The target was RNA pyrophosphohydrolase from Verrucomicrobiota.

Target sequence: MTCCAAVPDQPGVQPQHLRDKNGAPPNLRGPMEFPPATPIVYRPNVAAILMNQEDRIFVAERINIRGAWQFPQGGIDEGEDAETALFRELAEEIGVSRDRLQVLERRDGYRYAFTKNRLKYGIYGGQEQTYFRCRFTGTDADFNLAATHQEFAQWRWILPHEFQMTWVPRFKRAVYRAVFADFFGIELEMPRD

Starting minibinder sequence: MKVTRTERYLSIEPDGESYLYIIDLNADPGKPDPVYKYDAEGEEVELTPEENFDLLFEFLDLR

Predicted structure:
Amino acid sequence: MTCCAAVPDQPGVQPQHLRDKNGAPPNLRGPMEFPPATPIVYRPNVAAILMNQEDRIFVAERINIRGAWQFPQGGIDEGEDAETALFRELAEEIGVSRDRLQVLERRDGYRYAFTKNRLKYGIYGGQEQTYFRCRFTGTDADFNLAATHQEFAQWRWILPHEFQMTWVPRFKRAVYRAVFADFFGIELEMPRD
Amino acid sequence: MKVTRTERYLSIEPDGESYLYIIDLNADPGKPDPVYKYDAEGEEVELTPEENFDLLFEFLDLR
Repeated sequence: MTCCAAVPDQPGVQPQHLRDKNGAPPNLRGPMEFPPATPIVYRPNVAAILMNQEDRIFVAERINIRGAWQFPQGGIDEGEDAETALFRELAEEIGVSRDRLQVLERRDGYRYAFTKNRLKYGIYGGQEQTYFRCRFTGTDADFNLAATHQEFAQWRWILPHEFQMTWVPRFKRAVYRAVFADFFGIELEMPRD
Repeated sequence: MKVTRTERYLSIEPDGESYLYIIDLNADPGKPDPVYKYDAEGEEVELTPEENFDLLFEFLDLR
């Protein structure tokens, strides 16, 4: 059963004529003052570097964001350890079962903050990722991007140096740079403004 | 953050700013800039392609 059978149909803002709302801004009197920044609560998350027998890494393109190639990733559920979350997320996102994977290396503590004062689930202002490097011992036939809710449109095997930082939004780039340096000794070029 | 969704558009009003963001969920796959930004007067504010990509990524995790 698909988990995204319907998006609620809500009345929304009509983009073509936003000025039709009387042209008046939201009635905010004076500049808003914000309290001093609250320390960020980071959501625990796992990410997977899958390597095939040719030492290529698995990347997948987000189904709704053209050009956004990334590693599989997902949140760690309450009471779940990171390795359990890794295997669950890989099964859900790309259809790969645990018996196709050998965990080779784990590194913790890769953090990024969200922008726009965004809070995920009302609490998290960012994510803290544990990265696992895994040997993939299966074949391409094992991948099923539609195993549950399809998050990715397609996937590729690439050499690590082929990864492009332009695939990654700016708020995640420091993490990707650190991950490639730590796991591969590669210094990804940061795109200019 | 106020979020409203129709079948075609996702509308976002982040806390702490008076900008309105609209994402065209049915944008042509060949057009990479589906995010629109409007100021408090309703005037469109131009986004660079990189800003568009960042905002798209940021806002599509709102569920």

All structures and binding effects were computed predictions, not measurements.

## Mutant 1: Leu62Gln

The prediction for Leu62Gln was essentially no change in binding. Leu62, on the binder's helix, lay against target Arg118, and glutamine kept that contact in a shifted pose, suggesting that it did not require a hydrophobic side chain. The starting design remained the baseline.

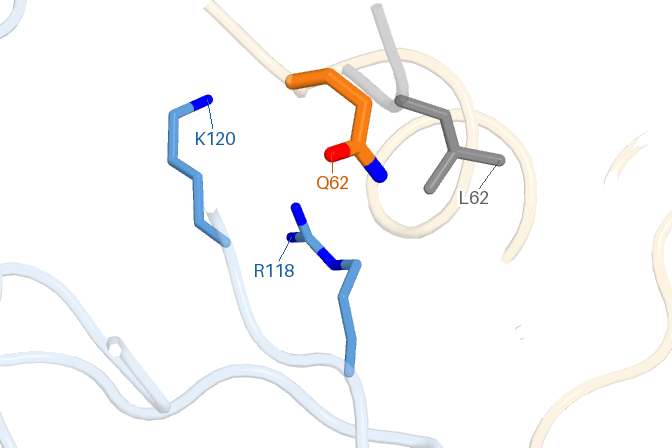
Leu62Gln near target Arg118 and Lys120, with the old binder overlaid on the new pose (old side chain gray, new side chain orange, target residues blue). Throughout, dashed lines are the polar contacts of just the one model drawn; only those that persist from model to model count as bonds in the text.

## Mutant 2: Leu60Tyr

According to the model, Leu60Tyr likely enhanced binding. Leucine at this helix position touched only target Ile65, whereas tyrosine also reached Asn64, so the broader ring may have covered this target loop better. As the pose adjusted, the binder gained contacts with target Arg66 and Gly67 and lost some with Phe114 and Arg118. This mutant became the baseline.

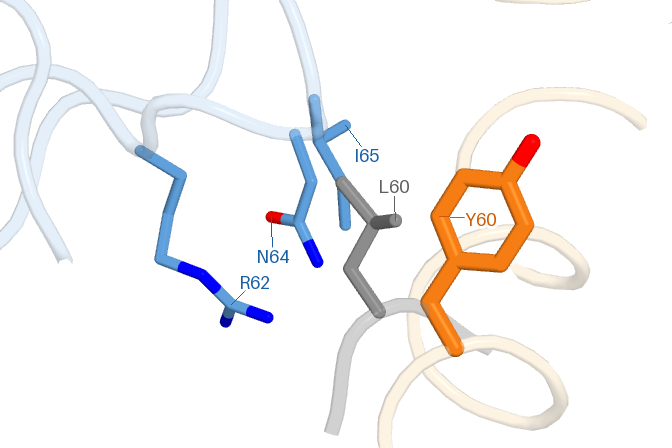
Leu60Tyr with target Arg62, Asn64 and Ile65.

## Mutant 3: Leu62Val

Set against the baseline, Leu62Val was predicted to be an equivalent binder. Leucine now only grazed target Arg118, as did valine. New contacts elsewhere, including a salt bridge from binder Asp61 to target Lys172, brought no net benefit, and the edit was not kept.

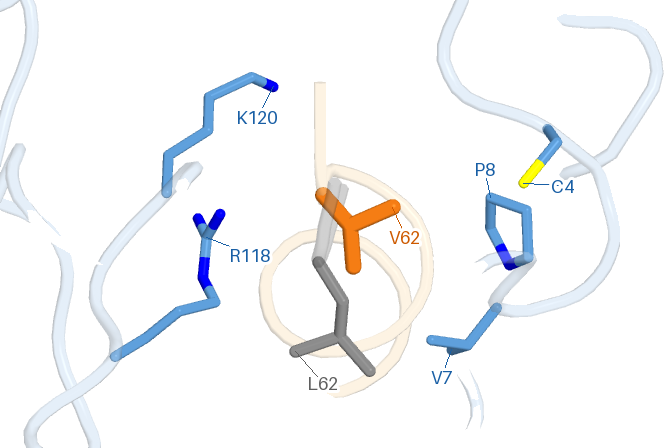
Leu62Val near target residues including Arg118 and Lys120, with the old binder overlaid on the new pose.

## Mutant 4: Phe53Asp

With Phe53Asp, the binder was expected to bind far less tightly. Phe53 extended from the helix to meet target Ile65, Gly67, Ala68, Trp167, Val168 and Pro169. The mutant could not be placed reliably, but a short, charged side chain presumably suited this largely nonpolar surface poorly. Phe53 was retained.

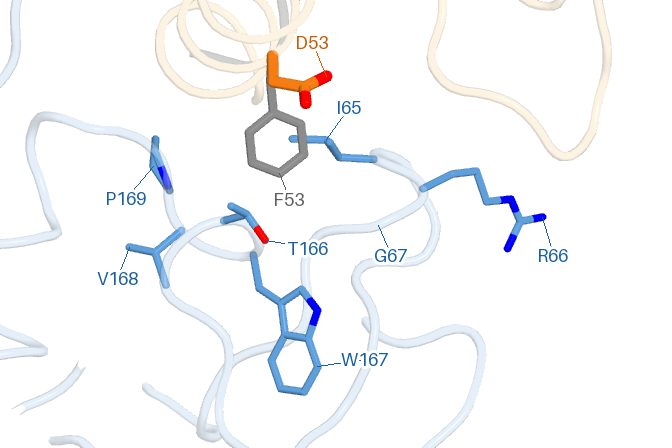
Phe53Asp superimposed on the earlier pose, near target residues including Ile65, Trp167 and Pro169.

## Mutant 5: Phe53Met

For Phe53Met, the prediction was worse binding. No dependable pose emerged, leaving methionine's contacts unknown. The penalty was milder than with aspartate, suggesting that hydrophobicity helped here but that a flexible chain could not replace the flat ring. The baseline was unchanged.

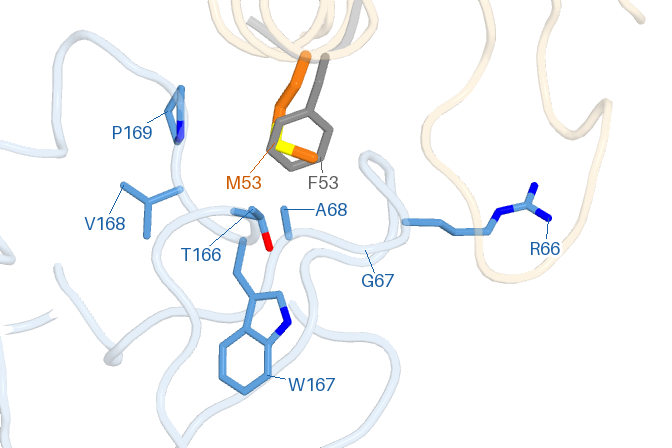
Phe53Met with target residues including Gly67, Ala68, Trp167 and Pro169.

## Mutant 6: Tyr38Thr

The model indicated that Tyr38Thr likely diminished binding. Neither residue at this site in the binder's fourth strand touched the target consistently, and the shifted pose even added a contact between binder Glu58 and target Arg118. The contacts did not explain the loss, and the edit was discarded.

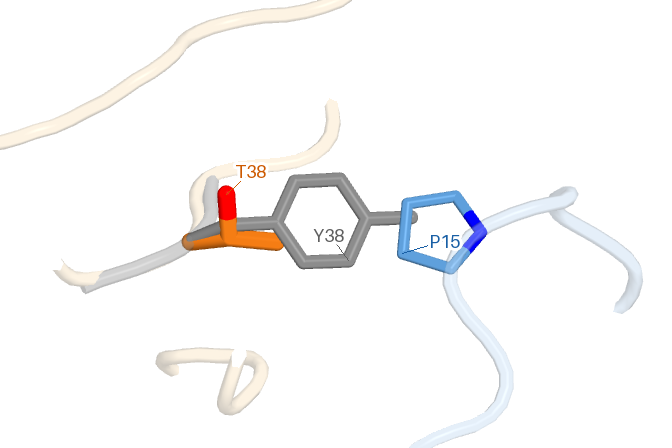
Tyr38Thr and target Pro15, with the old binder overlaid on the new pose.

## Mutant 7: Phe57Asn

Compared with the baseline, Phe57Asn was a stronger predicted binder. On the helix, Phe57 had rested against target Ile65, Ala68, Pro169 and Phe171. Asparagine kept the Ile65 and Pro169 contacts and added a hydrogen bond to target Arg62, so a compact polar group may have fitted better beside this arginine.

The binder also moved, gaining contacts with target Phe114, Lys116 and Arg118 and giving up those with Arg66 and Val168. The baseline now carried Phe57Asn + Leu60Tyr.

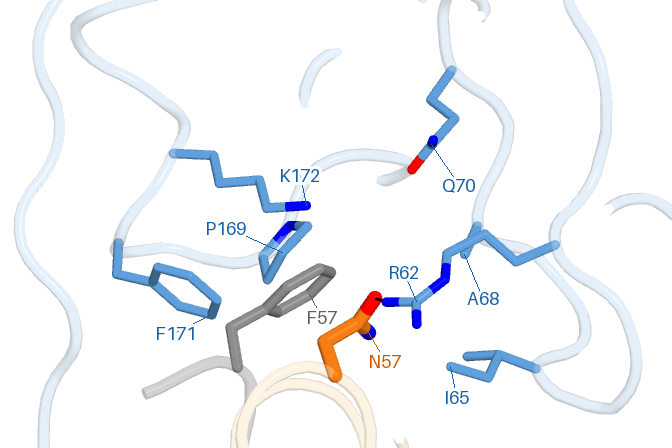
Phe57Asn with target residues including Arg62, Ile65, Pro169 and Phe171.

## Mutant 8: Asp54Val

Asp54Val was expected to loosen binding greatly. Asp54, on the helix, lay against target Arg170, forming a salt bridge with its side chain and a hydrogen bond with its backbone. Valine's side chain can form neither, which probably explained the loss, although the mutant's pose was uncertain. Asp54 was retained.

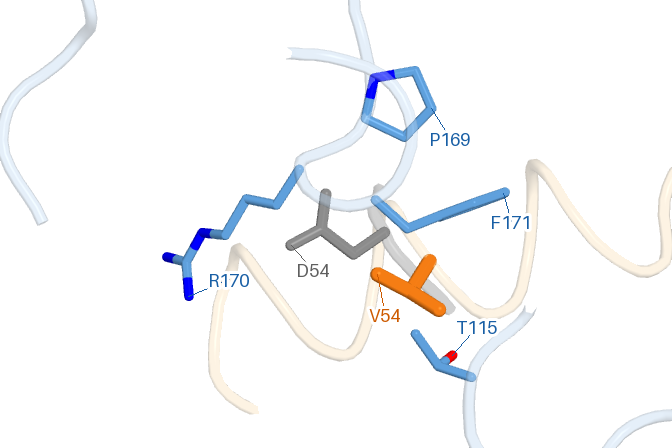
Asp54Val superimposed on the earlier pose, with target Thr115, Pro169, Arg170 and Phe171.

## Mutant 9: Asn57Tyr

The computed outcome for Asn57Tyr was far worse binding. Tyrosine touched target Ile65, Ala68, Pro169, Phe171 and Lys172 and hydrogen-bonded to Gln70, but asparagine's bond to Arg62 was gone. Binder Glu50 also lost its salt bridge to target Arg170, and binder Tyr60 its hydrogen bond to target Asn64. The bulky ring may have won its wider contact by displacing more useful polar pairs. Asn57 stayed.

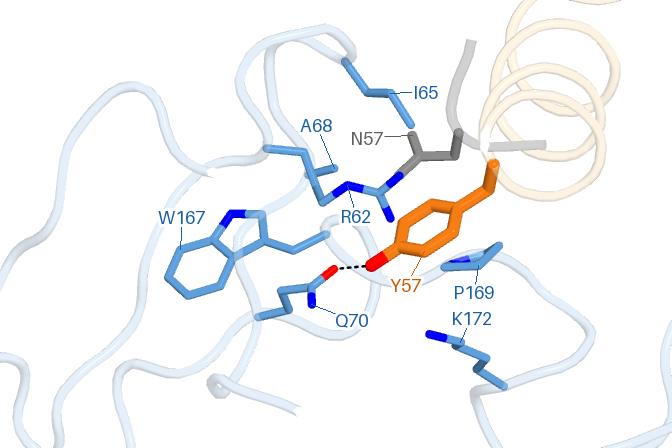
Asn57Tyr with target residues including Arg62, Ile65, Gln70 and Pro169.

## Mutant 10: Glu50Asp

In the model, Glu50Asp likely had no appreciable effect on binding. Glu50, on the helix, formed salt bridges with target Arg170 and Arg173, while the shorter aspartate only brushed target Arg170 and Asp193. Those bridges therefore appeared to contribute little by themselves. The edit was not carried forward.

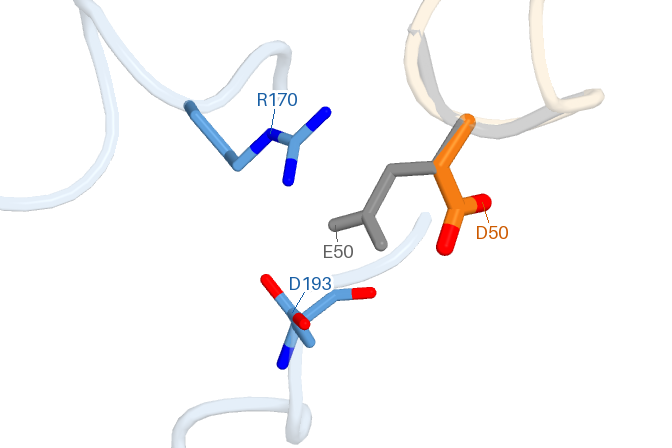
Glu50Asp near target Arg170 and Asp193, with the old binder overlaid on the new pose.

## Mutant 11: Phe53Asp

Made again on the updated baseline, Phe53Asp gave a far weaker predicted binder. The edit removed a ring that contacted target Ile65, Gly67, Ala68, Trp167 and Pro169, and no trustworthy pose was obtained. Asn57 in the binder apparently had not eased the need for a nonpolar group here, and Phe53 was kept.

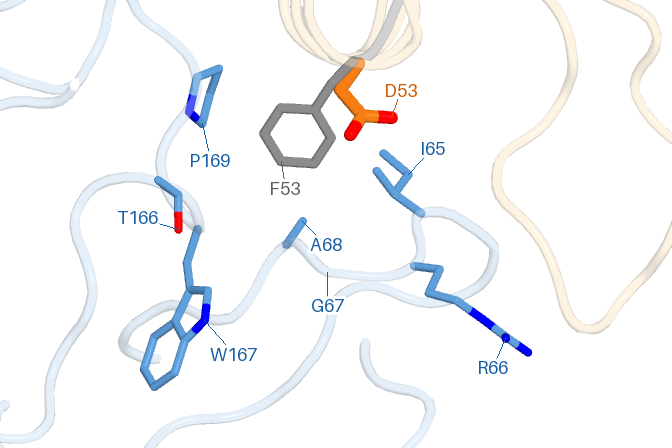
Phe53Asp superimposed on the earlier pose, near target residues including Ile65, Ala68, Trp167 and Pro169.

## Mutant 12: Asp54Ser

With Asp54Ser, binding was expected to be much weaker. Serine merely skimmed target Pro169, Arg170 and Phe171, reproducing neither of aspartate's bonds to Arg170. Binder Glu58 also lost some contacts with target Arg118. Taken with the valine result, this suggested that the site needed the carboxylate, and that polarity alone was insufficient. The baseline stood.

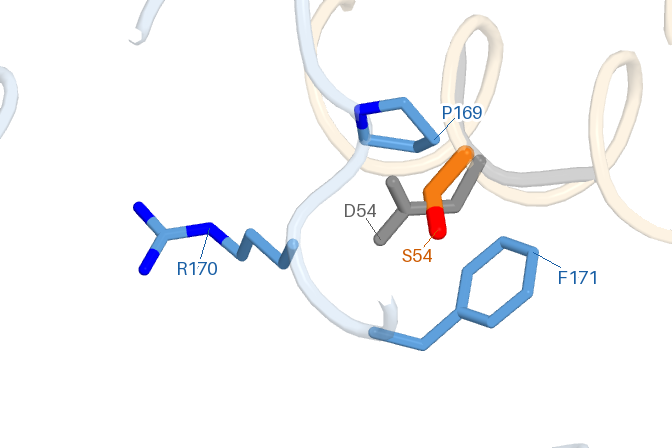
Asp54Ser near target Pro169, Arg170 and Phe171, with the old binder overlaid on the new pose.

## Mutant 13: Glu58Asp

For Glu58Asp, the prediction was little or no change. Both acids at this helix position hydrogen-bonded to the side chain and backbone of target Thr115 and formed a salt bridge with target Arg118. Keeping this network probably mattered more than the contacts lost with target Phe114 and, through binder Asp15, target Asn117. Glu58 remained in the baseline.

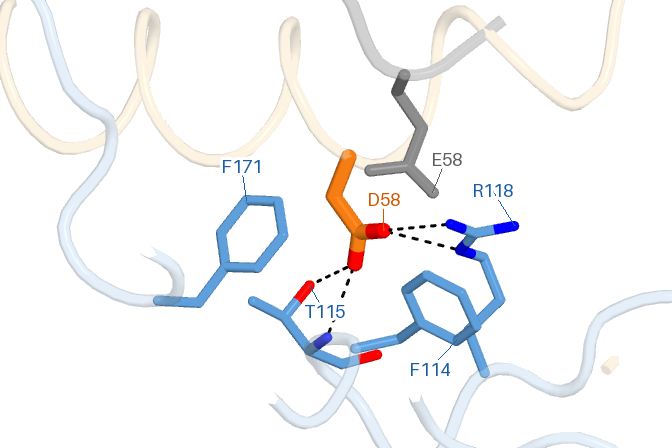
Glu58Asp with target Phe114, Thr115, Arg118 and Phe171.

## Mutant 14: Tyr60Phe

Modelling suggested that Tyr60Phe enhanced binding. Removing the hydroxyl eliminated a hydrogen bond to target Asn64, but the ring still lay against Asn64 and Ile65, implying that it was the useful part of tyrosine.

Repositioning may also have helped. Binder Glu17, Tyr21 and Phe59 engaged target Arg118 through a salt bridge, a hydrogen bond and close packing, respectively, while binder Met1, Pro14 and Asp15 lost contacts with the same target loop. This mutant became the baseline.

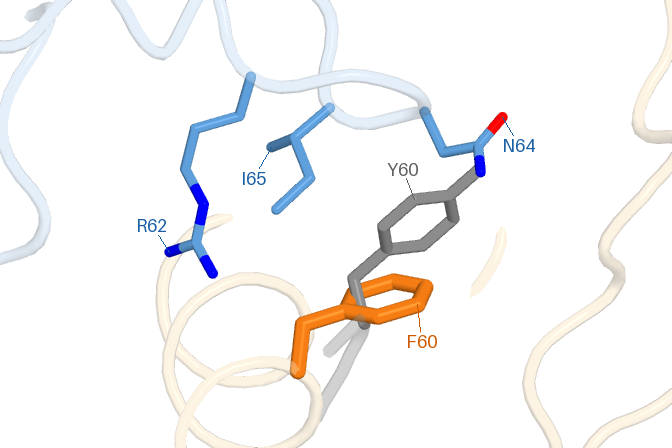
Tyr60Phe near target Arg62, Asn64 and Ile65, with the old binder overlaid on the new pose.

## Mutant 15: Ile22Phe

The Ile22Phe mutant was predicted to bind about as well as the baseline. Neither side chain at this site in the binder's third strand made lasting contact with the target, consistent with a neutral exchange. The edit was not kept.

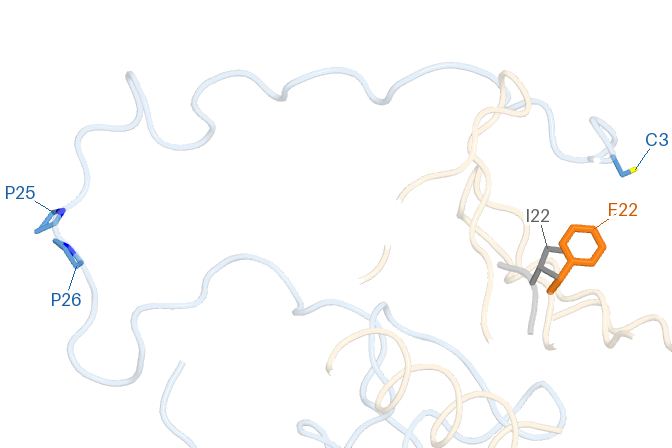
Ile22Phe with target Cys3, Pro25 and Pro26.

## Mutant 16: Leu55Lys

With Leu55Lys, the binder was expected to hold the target far less tightly. Leu55, on the helix, made only glancing contact with target Arg118, but lysine placed a positive charge close to that arginine. Repulsion plausibly drove the loss. In the altered pose, binder Tyr21 no longer hydrogen-bonded to target Arg118, and binder Leu62 left target Leu119. The edit was discarded.

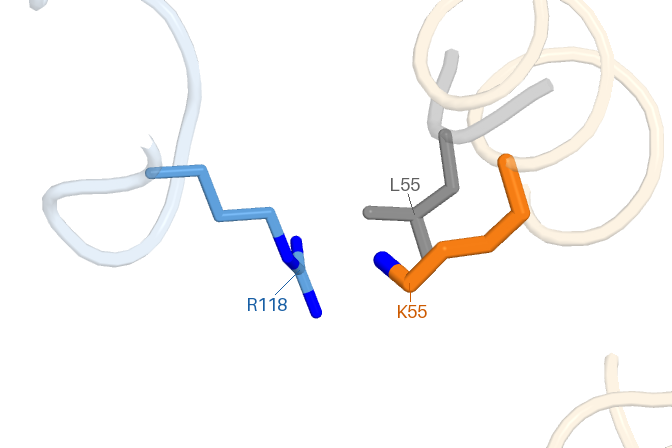
Leu55Lys with target Arg118.

## Final design and target preferences

The best design carried Phe57Asn + Leu60Phe, the latter reached by way of tyrosine. It was predicted to bind far better than the starting design, with a confidently modelled interface.

Final sequence: MKVTRTERYLSIEPDGESYLYIIDLNADPGKPDPVYKYDAEGEEVELTPEENFDLLNEFFDLR

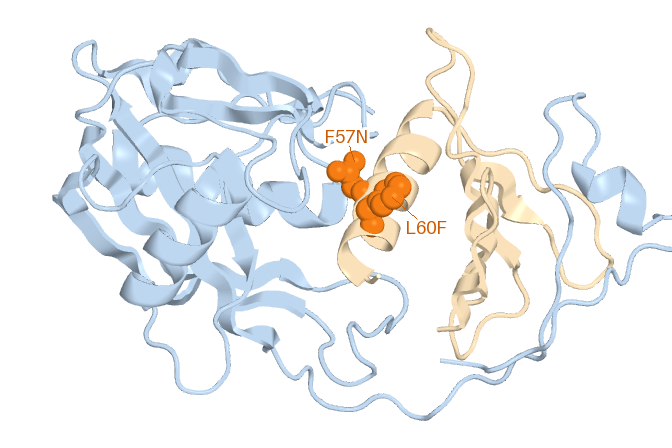
The final complex, with the target pale blue, the binder pale orange and the side chains of Phe57Asn + Leu60Phe as orange spheres.

The predictions favored a binder helix that combined aromatic packing with well-placed polar groups. Phenylalanine was the best residue tried at binder position 53, against target Ile65, Trp167 and Pro169, and at position 60, against target Asn64 and Ile65. Binder position 54 favored aspartate paired with target Arg170, and position 57 favored a compact asparagine bonded to target Arg62. Either acid served at binder position 58, facing target Thr115 and Arg118, while binder positions 22, 50 and 62 tolerated the edits tried.

The predictions argued against replacing the binder's Phe53 ring or Asp54 carboxylate, placing a bulky aromatic at position 57, or bringing a positive charge near target Arg118 from position 55. They also favored tyrosine over threonine at binder position 38, for reasons the contacts did not reveal.